Target, a DUF2007 domain-containing protein from Betaproteobacteria: MRRVYVATTPLDAYLLRDQLAHAGIDAKVFNEFARGALGDIPCDAAQPQLWVDDEDEARAESVVRDFATRRATAGSRSCRHCGEENPESFELCWNCGAGL

Starting nanobody (VHH): QVQLVESGGGSVQPGESLRLSCQASGRDSNFLSMAWYRQAPGKQRELVARIRIDGRTAYGDSAWGRFTISRDNTRNTVYLQMTSLNVEDTAVYYCNGIGLDLDYSGNPRLYWGRGTQVTVSS

Here is the predicted structure of the unmutated complex.
């Protein structure tokens, strides 16, 4: 397996996994939030990571590049009720459902 | 069509336990967040517990130390284990899910179950 993305938020990790799945690529999300708190993982492993099979890497990299470009140009804002970061295009917080 | 169906409600005596389940149907992708809310007669609906797709949880004040939320992403199901129940826990318990709808361009939608009654009485 190959790592194709390190997400800055849990939302981005699972959005990208869904986009990869739509393209026919099975991606694993390593979300070690609870385990990463134990300090046995490198610093960047505390962020969610997406991994694909070696044979899917090239196709996945194309999907990842398009996703990252769109996310880099999108704004974000914090939810007033739970503090979670959301893309500015969202009308509801992905974490708690409050209006944005 | 997406539906959330609660089960496991019922009548119990104080001090007993119940486990609520909520099964999503009509949707293959996981919810980004799932939650249990409750509403007792004459009261506002309140958060009991929430769990994100990554497993991180949050609990409302009413659940302090007694309730545990968990989820099974392979079944798109959320659970609420309730222990040490008392009369004040009597309410309708609602399942809630937040997910991106295929009809939206990346916007989240709220989904609600119809609720399951929990009654705690001697």
């Amino acid at each position: 397996m190959r790592r194709v993305y390190v997400a800055t938020t849990p939302l981005d990790a699972y959005l990208l996994r869904d986009q990869l799945a739509h393209a026919g690529i099975d991606a694993k999300v390593f979300n070690e939030f609870a385990r990463g708190a134990l300090g046995d993982i490198p610093c960047d492993a505390a962020q969610p990571q997406l991994w694909v099979d070696d044979e899917d890497e090239a196709r996945a990299e194309s999907v990842v590049r398009d996703f990252a470009t769109r996310r880099a140009t999108a704004g974000s804002r914090s939810c007033r009720h739970c503090g979670e970061e959301n893309p500015e295009s969202f009308e509801l917080c992905w974490n708690c459902g409050a209006g944005l | 069509q997406v539906q959330l169906v609660e089960s496991g409600g019922g009548s119990v005596q104080p001090g007993e336990s119940l486990r609520l389940s909520c099964q999503a149907s009509g949707r293959d992708s996981n919810f980004l967040s799932m939650a249990w809310y409750r509403q007792a007669p004459g009261k506002q609906r309140e958060l009991v517990a929430r769990i994100r797709i990554d497993g991180r949880t949050a609990y409302g004040d009413s659940a302090w130390g007694r309730f545990t939320i968990s989820r099974d992403n392979t079944r798109n199901t959320v659970y609420l284990q309730m222990t040490s129940l008392n009369v004040e826990d009597t309410a309708v318990y609602y399942c809630n899910g937040i997910g991106l709808d295929l009809d939206y361009s990346g916007n989240p939608r709220l989904y609600w179950g119809r609720g399951t009654q929990v009654t705690v009485s001697s």

The site on the target combined a helical surface (Pro10, Leu11, Tyr14, Leu15, Arg17, Asp18) with strand residue Glu84 and several loops, notably Ser89 to Gly97. Residues are numbered sequentially along each chain, without an antibody numbering scheme. All structures and binding changes were computed, and none was measured.

## Step 1: positions 33 and 50

Together, p.Ser33Gly in CDR1 and p.Arg50Lys in CDR2 sharply decreased predicted affinity. Ser33 had hydrogen-bonded to the backbone of target Asn95, and Arg50 to that of Asn95 and Cys96. Glycine lacks the hydroxyl and lysine offers fewer hydrogen-bond donors, but the variant had no reliable pose in which to examine either loss.

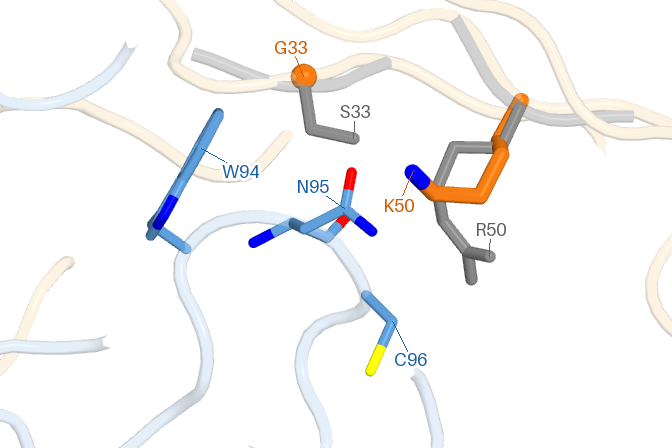
p.Ser33Gly and p.Arg50Lys laid onto the earlier pose near target Trp94, Asn95 and Cys96, with old side chains gray, new ones orange and target residues blue. Here and below, any dashes link polar atoms that lie close in one sampled model; a bond that most other predictions lack is treated as absent in the text.

## Step 2: position 110

The CDR3 edit p.Leu110Arg left predicted affinity essentially unchanged. Arginine kept leucine's contact with target Leu92 and added a hydrogen bond to the Gly97 backbone, while binder Asn107 lost its bond to target Ser89. The starting sequence remained the working design.

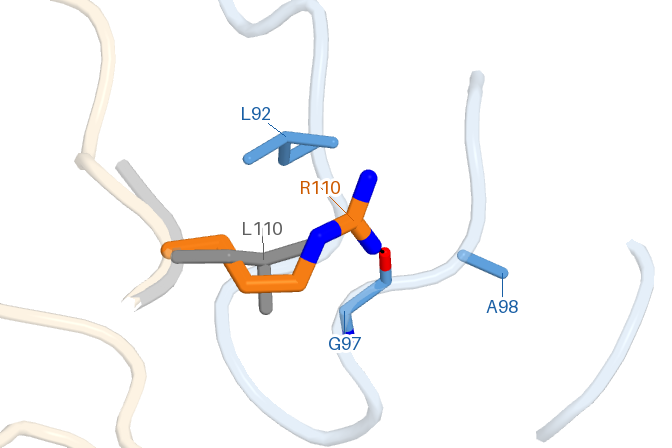
p.Leu110Arg beside target Leu92, Gly97 and Ala98.

## Step 3: position 100

Predicted affinity held steady with p.Leu100Ile in CDR3. Leucine had touched target Leu15, and isoleucine also reached Tyr14 and Asp18, but binder Leu110 lost contact with target Leu92. Either aliphatic shape appeared acceptable against the helix. The edit was not kept at this step.

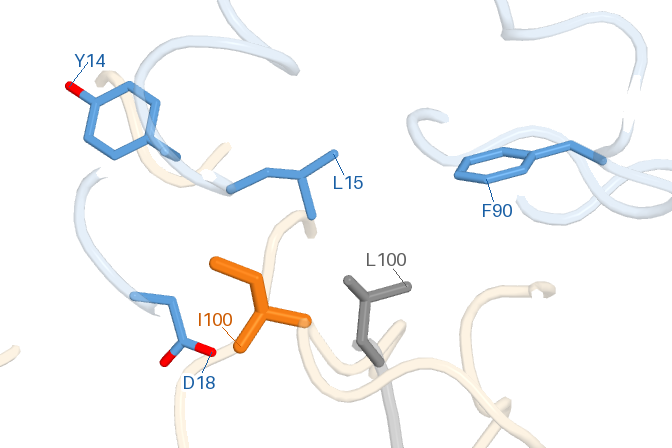
p.Leu100Ile with target Tyr14, Leu15, Asp18 and Phe90.

## Step 4: positions 32, 54 and 56

Combining p.Leu32Trp in CDR1 with p.Asp54His and p.Arg56Phe in CDR2 caused a large decrease in predicted affinity. Trp32 retained target Trp94 but exchanged Leu11 for Pro10 and Tyr14. His54 added target Phe33 to its Pro10 contact, and position 56 moved from Phe33 to Gly36. The three rings may have crowded the interface, though their effects were not separated.

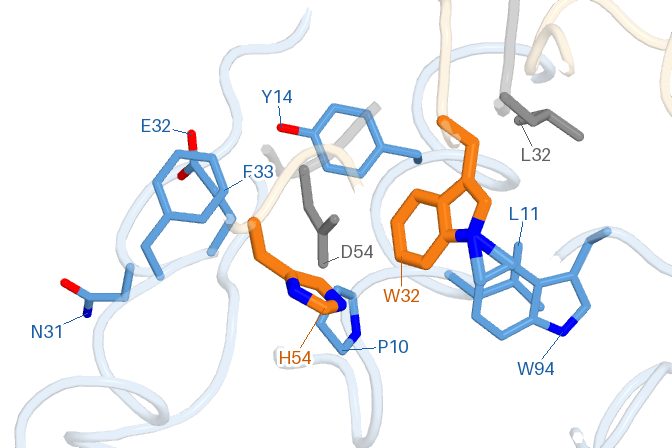
p.Leu32Trp and p.Asp54His near target Pro10, Leu11, Tyr14, Phe33 and Trp94.

## Step 5: positions 30, 102 and 107

Predicted affinity increased with p.Asn30Asp in CDR1 plus p.Leu102Tyr and p.Asn107Gln in CDR3. Asn30 had only grazed target Arg17, whereas the negatively charged Asp30 formed a salt bridge with it and lay against Tyr14. Tyr102 reached target Asp18, where leucine had made no stable contact. Gln107 preserved the hydrogen bonds to the target backbone at Ser89 and Glu91 and added contact with Phe90. Any of these could have contributed, and all three entered the working design.

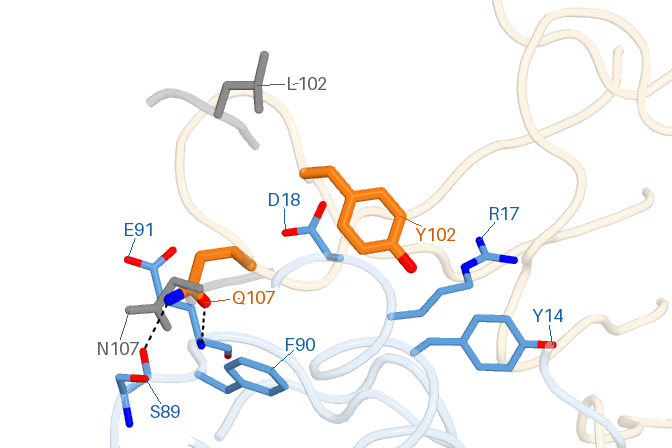
p.Asn107Gln and p.Leu102Tyr with target Tyr14, Arg17, Asp18, Ser89, Phe90 and Glu91.

## Step 6: position 54

On its own, p.Asp54Arg decreased predicted affinity steeply. Arginine kept the contact with target Pro10 and extended to Pro48, but binder Leu32 and Arg52 both lost Pro10. A long cation replacing an acid may have unsettled neighbouring side chains, and Asp54 was retained.

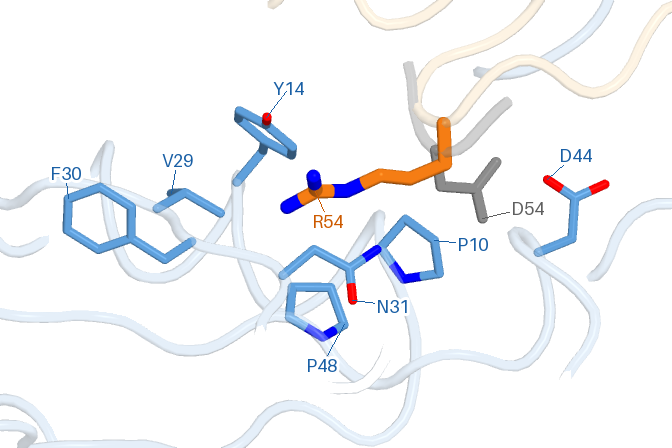
p.Asp54Arg among target Pro10, Tyr14, Asn31, Asp44 and Pro48.

## Step 7: positions 54 and 100

The pair p.Asp54Glu and p.Leu100Ile increased predicted affinity. Glu54 kept the negative charge, and its longer side chain touched target Phe33 as well as Pro10. Ile100 held target Leu15 and Phe90 but gave up Leu11, while binder Tyr102 gained a hydrogen bond to target Asp18. Isoleucine's neutral result in step 3 hinted at a role for Glu54, but that test used a different background. Both edits were carried forward.

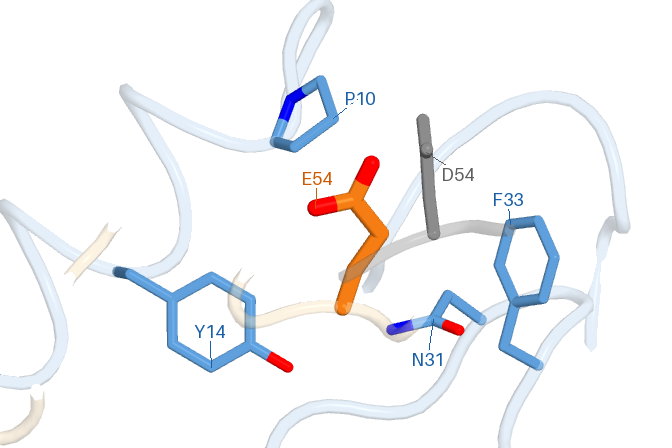
p.Asp54Glu near target Pro10, Tyr14, Asn31 and Phe33.

## Step 8: positions 52, 54 and 98

A large decrease in predicted affinity followed p.Arg52Tyr and p.Glu54Trp in CDR2 with p.Ile98Val in CDR3. Tyr52 hydrogen-bonded to target Asn95 but could not replace arginine's salt bridge with Glu84. Trp54 spread over target Pro10, Tyr14 and Trp94, while the shorter Val98 lost Cys96 and scarcely reached Trp94. Binder Ser33 also lost its bond to target Asn95. The added aromatic packing apparently did not offset these losses.

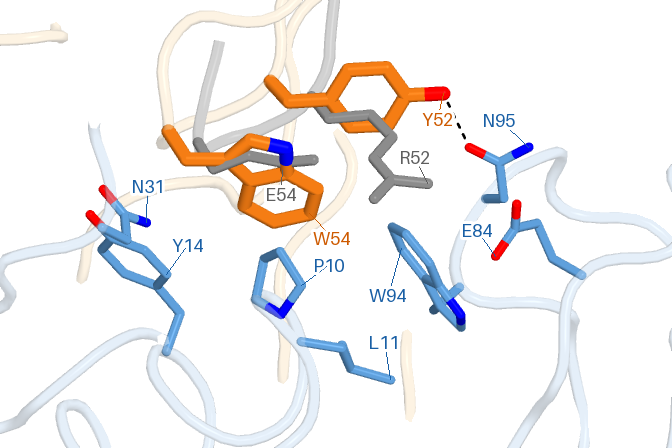
p.Glu54Trp and p.Arg52Tyr with target Pro10, Tyr14, Glu84, Trp94 and Asn95.

## Step 9: positions 100 and 102

With p.Ile100Pro and p.Tyr102Gln, predicted affinity decreased substantially. The two CDR3 positions roughly traded partners: Pro100 moved to target Tyr14 and Asp18, and Gln102 took over Leu15 and Phe90, losing tyrosine's hydrogen bond to Asp18. A polar amide probably suited that hydrophobic patch poorly, and proline may have constrained the loop.

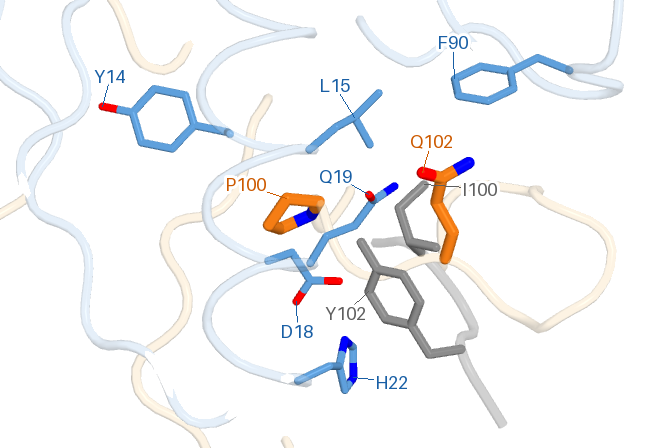
p.Tyr102Gln and p.Ile100Pro near target Tyr14, Leu15, Asp18, His22 and Phe90.

## Step 10: position 110

The edit p.Leu110Val made little difference to predicted affinity. Valine only brushed target Leu92 and Gly97, loosening leucine's packing on Leu92. Together with step 2, this suggested that position 110 contributed little. The working design kept leucine.

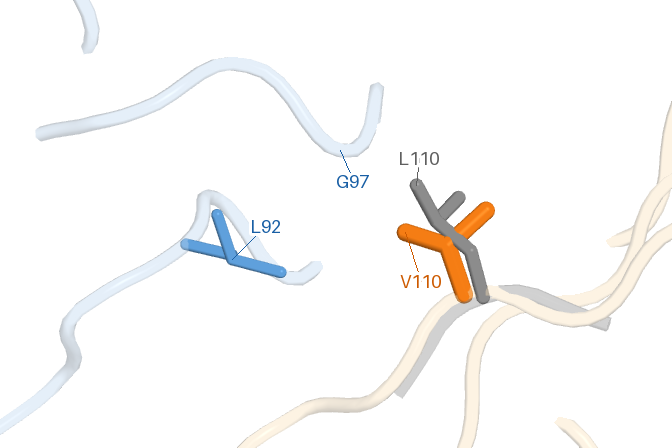
p.Leu110Val beside target Leu92 and Gly97.

## Step 11: positions 52 and 98

Predicted affinity decreased markedly under p.Arg52Ser and p.Ile98Leu. The small, neutral Ser52 lost both the salt bridge to target Glu84 and the packing on Trp94. Leu98 stayed on Trp94 but exchanged Cys96 for Asn95 and Gly97, and binder Arg50 lost its hold on target Asn95. As in step 8, the missing salt bridge was a plausible but unisolated cause.

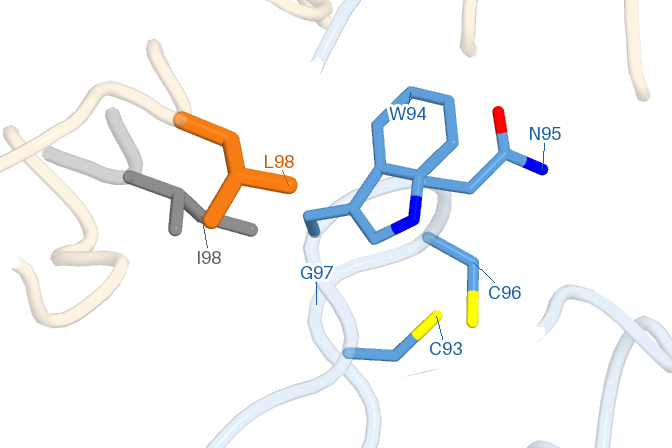
p.Ile98Leu against the target loop from Cys93 to Gly97.

## Step 12: position 50

The single edit p.Arg50Phe produced a large decrease in predicted affinity. Arginine had touched target Asn95 and Cys96 and hydrogen-bonded to the Asn95 backbone, a bond that a phenyl ring cannot supply. No dependable pose emerged, consistent with Arg50 anchoring the nanobody to this loop.

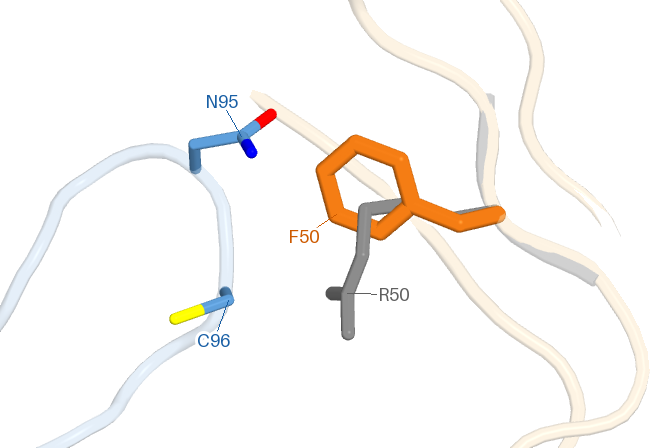
p.Arg50Phe laid onto the earlier pose beside target Asn95 and Cys96.

## Step 13: position 53

In CDR2, p.Ile53Met decreased predicted affinity considerably. Isoleucine had rested on target Tyr14, whereas methionine touched Pro10 and the pose shifted, taking binder Ile100 off target Leu15. A compact, branched side chain may have seated against the tyrosine ring better than a flexible one.

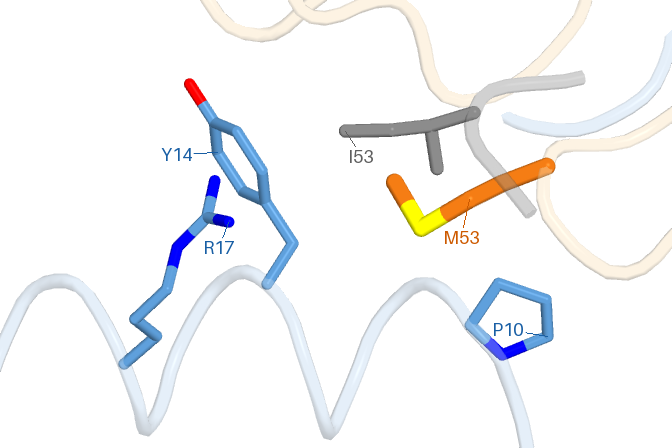
p.Ile53Met near target Pro10, Tyr14 and Arg17.

## Step 14: positions 50, 52 and 53

Introducing p.Arg50Val, p.Arg52His and p.Ile53Leu together greatly decreased predicted affinity. These edits replaced the CDR2 side chains that had engaged target Asn95, Cys96, Glu84, Trp94 and Tyr14. Losing both arginines was a likely burden, but the pose was too uncertain to reveal new contacts.

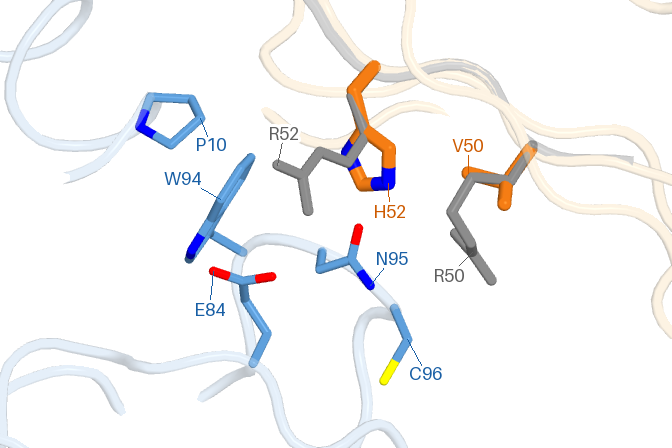
p.Arg52His and p.Arg50Val laid onto the earlier pose near target Glu84, Trp94, Asn95 and Cys96.

## Step 15: position 108

Predicted affinity decreased sharply with p.Pro108Trp in CDR3. Proline had nestled against target Phe90 and Leu92, and the variant could not be placed reliably. Tryptophan may have been too bulky, or the loop may have needed proline's rigidity.

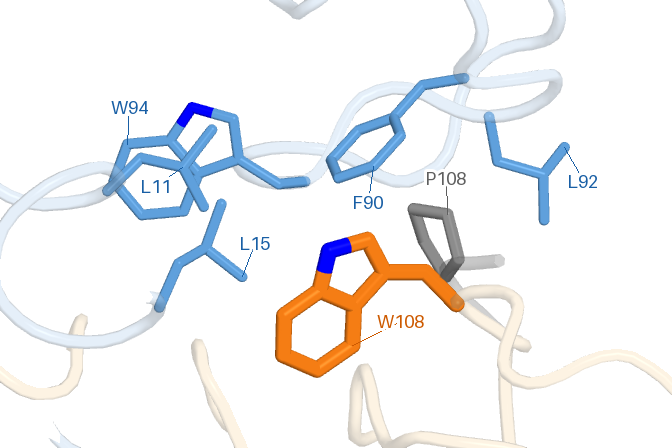
p.Pro108Trp laid onto the earlier pose among target Leu11, Leu15, Phe90, Leu92 and Trp94.

## Step 16: position 32

The edit p.Leu32Val led to a large decrease in predicted affinity. Valine kept target Trp94 but touched Tyr14 instead of Leu11, and the nanobody shifted. Trp32 had also lost Leu11 in step 4, suggesting that leucine's shape suited the space between the target's helix and loop.

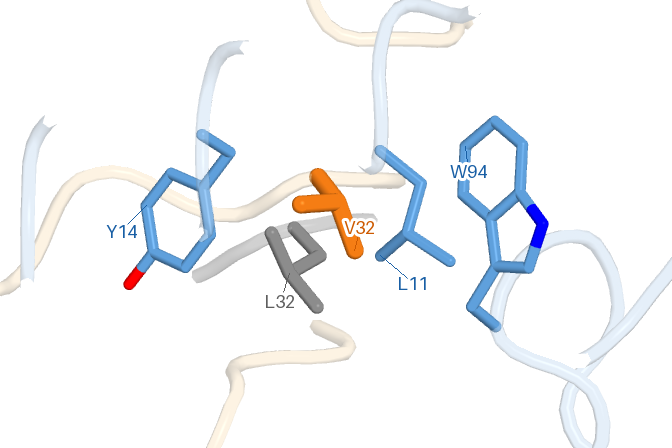
p.Leu32Val with target Leu11, Tyr14 and Trp94.

## Step 17: position 106

Predicted affinity increased with p.Gly106Val in CDR3. Glycine had lightly touched target Phe90, and valine made similarly faint contact with Phe90 and Leu15. Elsewhere, binder Asp30 and Leu32 gained packing on target Tyr14, while binder Tyr102 lost its hydrogen bond to target Asp18. The contacts did not clearly explain the gain, though valine may have stiffened the loop. The edit joined the working design.

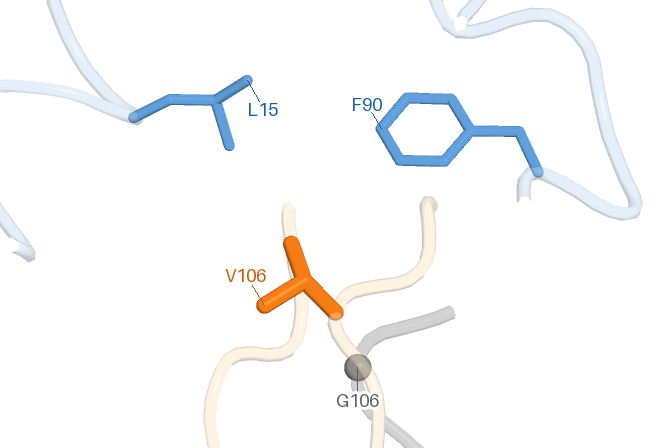
p.Gly106Val near target Leu15 and Phe90.

## Step 18: positions 50 and 53

Pairing p.Arg50Lys with p.Ile53Lys strongly decreased predicted affinity. Lys50 touched target Asn95 but lacked arginine's hydrogen bonds to the Asn95 and Cys96 backbone, despite having the same charge. Lys53 kept target Tyr14, lost Pro10 and Asn31, and brought a positive charge close to Arg17. Lost bonds and repulsion could both have mattered, and the working design stood.

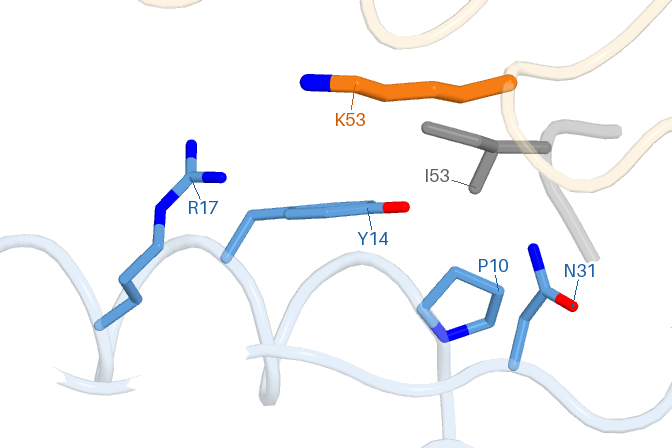
p.Ile53Lys near target Pro10, Tyr14, Arg17 and Asn31.

## The resulting design and the target's preferences

The best design came from step 17 and carried p.Asn30Asp, p.Asp54Glu, p.Leu100Ile, p.Leu102Tyr, p.Gly106Val and p.Asn107Gln. Its interface was modelled with confidence, and its predicted affinity was far above that of the starting nanobody.

Final sequence: QVQLVESGGGSVQPGESLRLSCQASGRDSDFLSMAWYRQAPGKQRELVARIRIEGRTAYGDSAWGRFTISRDNTRNTVYLQMTSLNVEDTAVYYCNGIGIDYDYSVQPRLYWGRGTQVTVSS

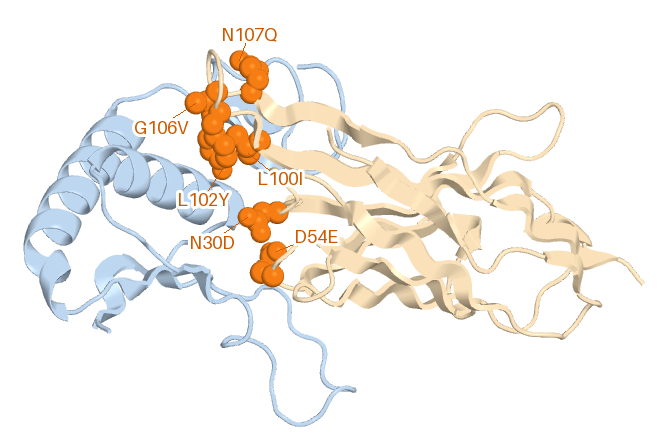
The final complex, with the target pale blue, the binder pale orange and side chains that differ from the start as orange spheres.

The predictions favored polar anchors on the target's loop side. Binder Arg50 bonded to the backbone of target Asn95 and Cys96, and every variant replacing it fared much worse. Binder Ser33 (to target Asn95), Arg52 (to Glu84) and Gln107 (to Ser89 and Glu91) completed this network, although none was tested alone.

Closely fitting nonpolar side chains were favored between these anchors and along the helix: binder Leu32 against target Leu11 and Trp94, Ile53 against Tyr14, Ile98 against Trp94, and Pro108 against Phe90 and Leu92. Binder position 100 accepted leucine or isoleucine, valine outperformed glycine at 106, and 110 was tolerant. The improved designs also placed binder Asp30 opposite target Arg17, Glu54 near Pro10, and Tyr102 beside Asp18.

The predictions argued against removing the arginines at binder positions 50 and 52, placing positive charge at 53 or 54, introducing bulky rings at 32, 54 or 108, and making even modest changes of shape at 32 or 53.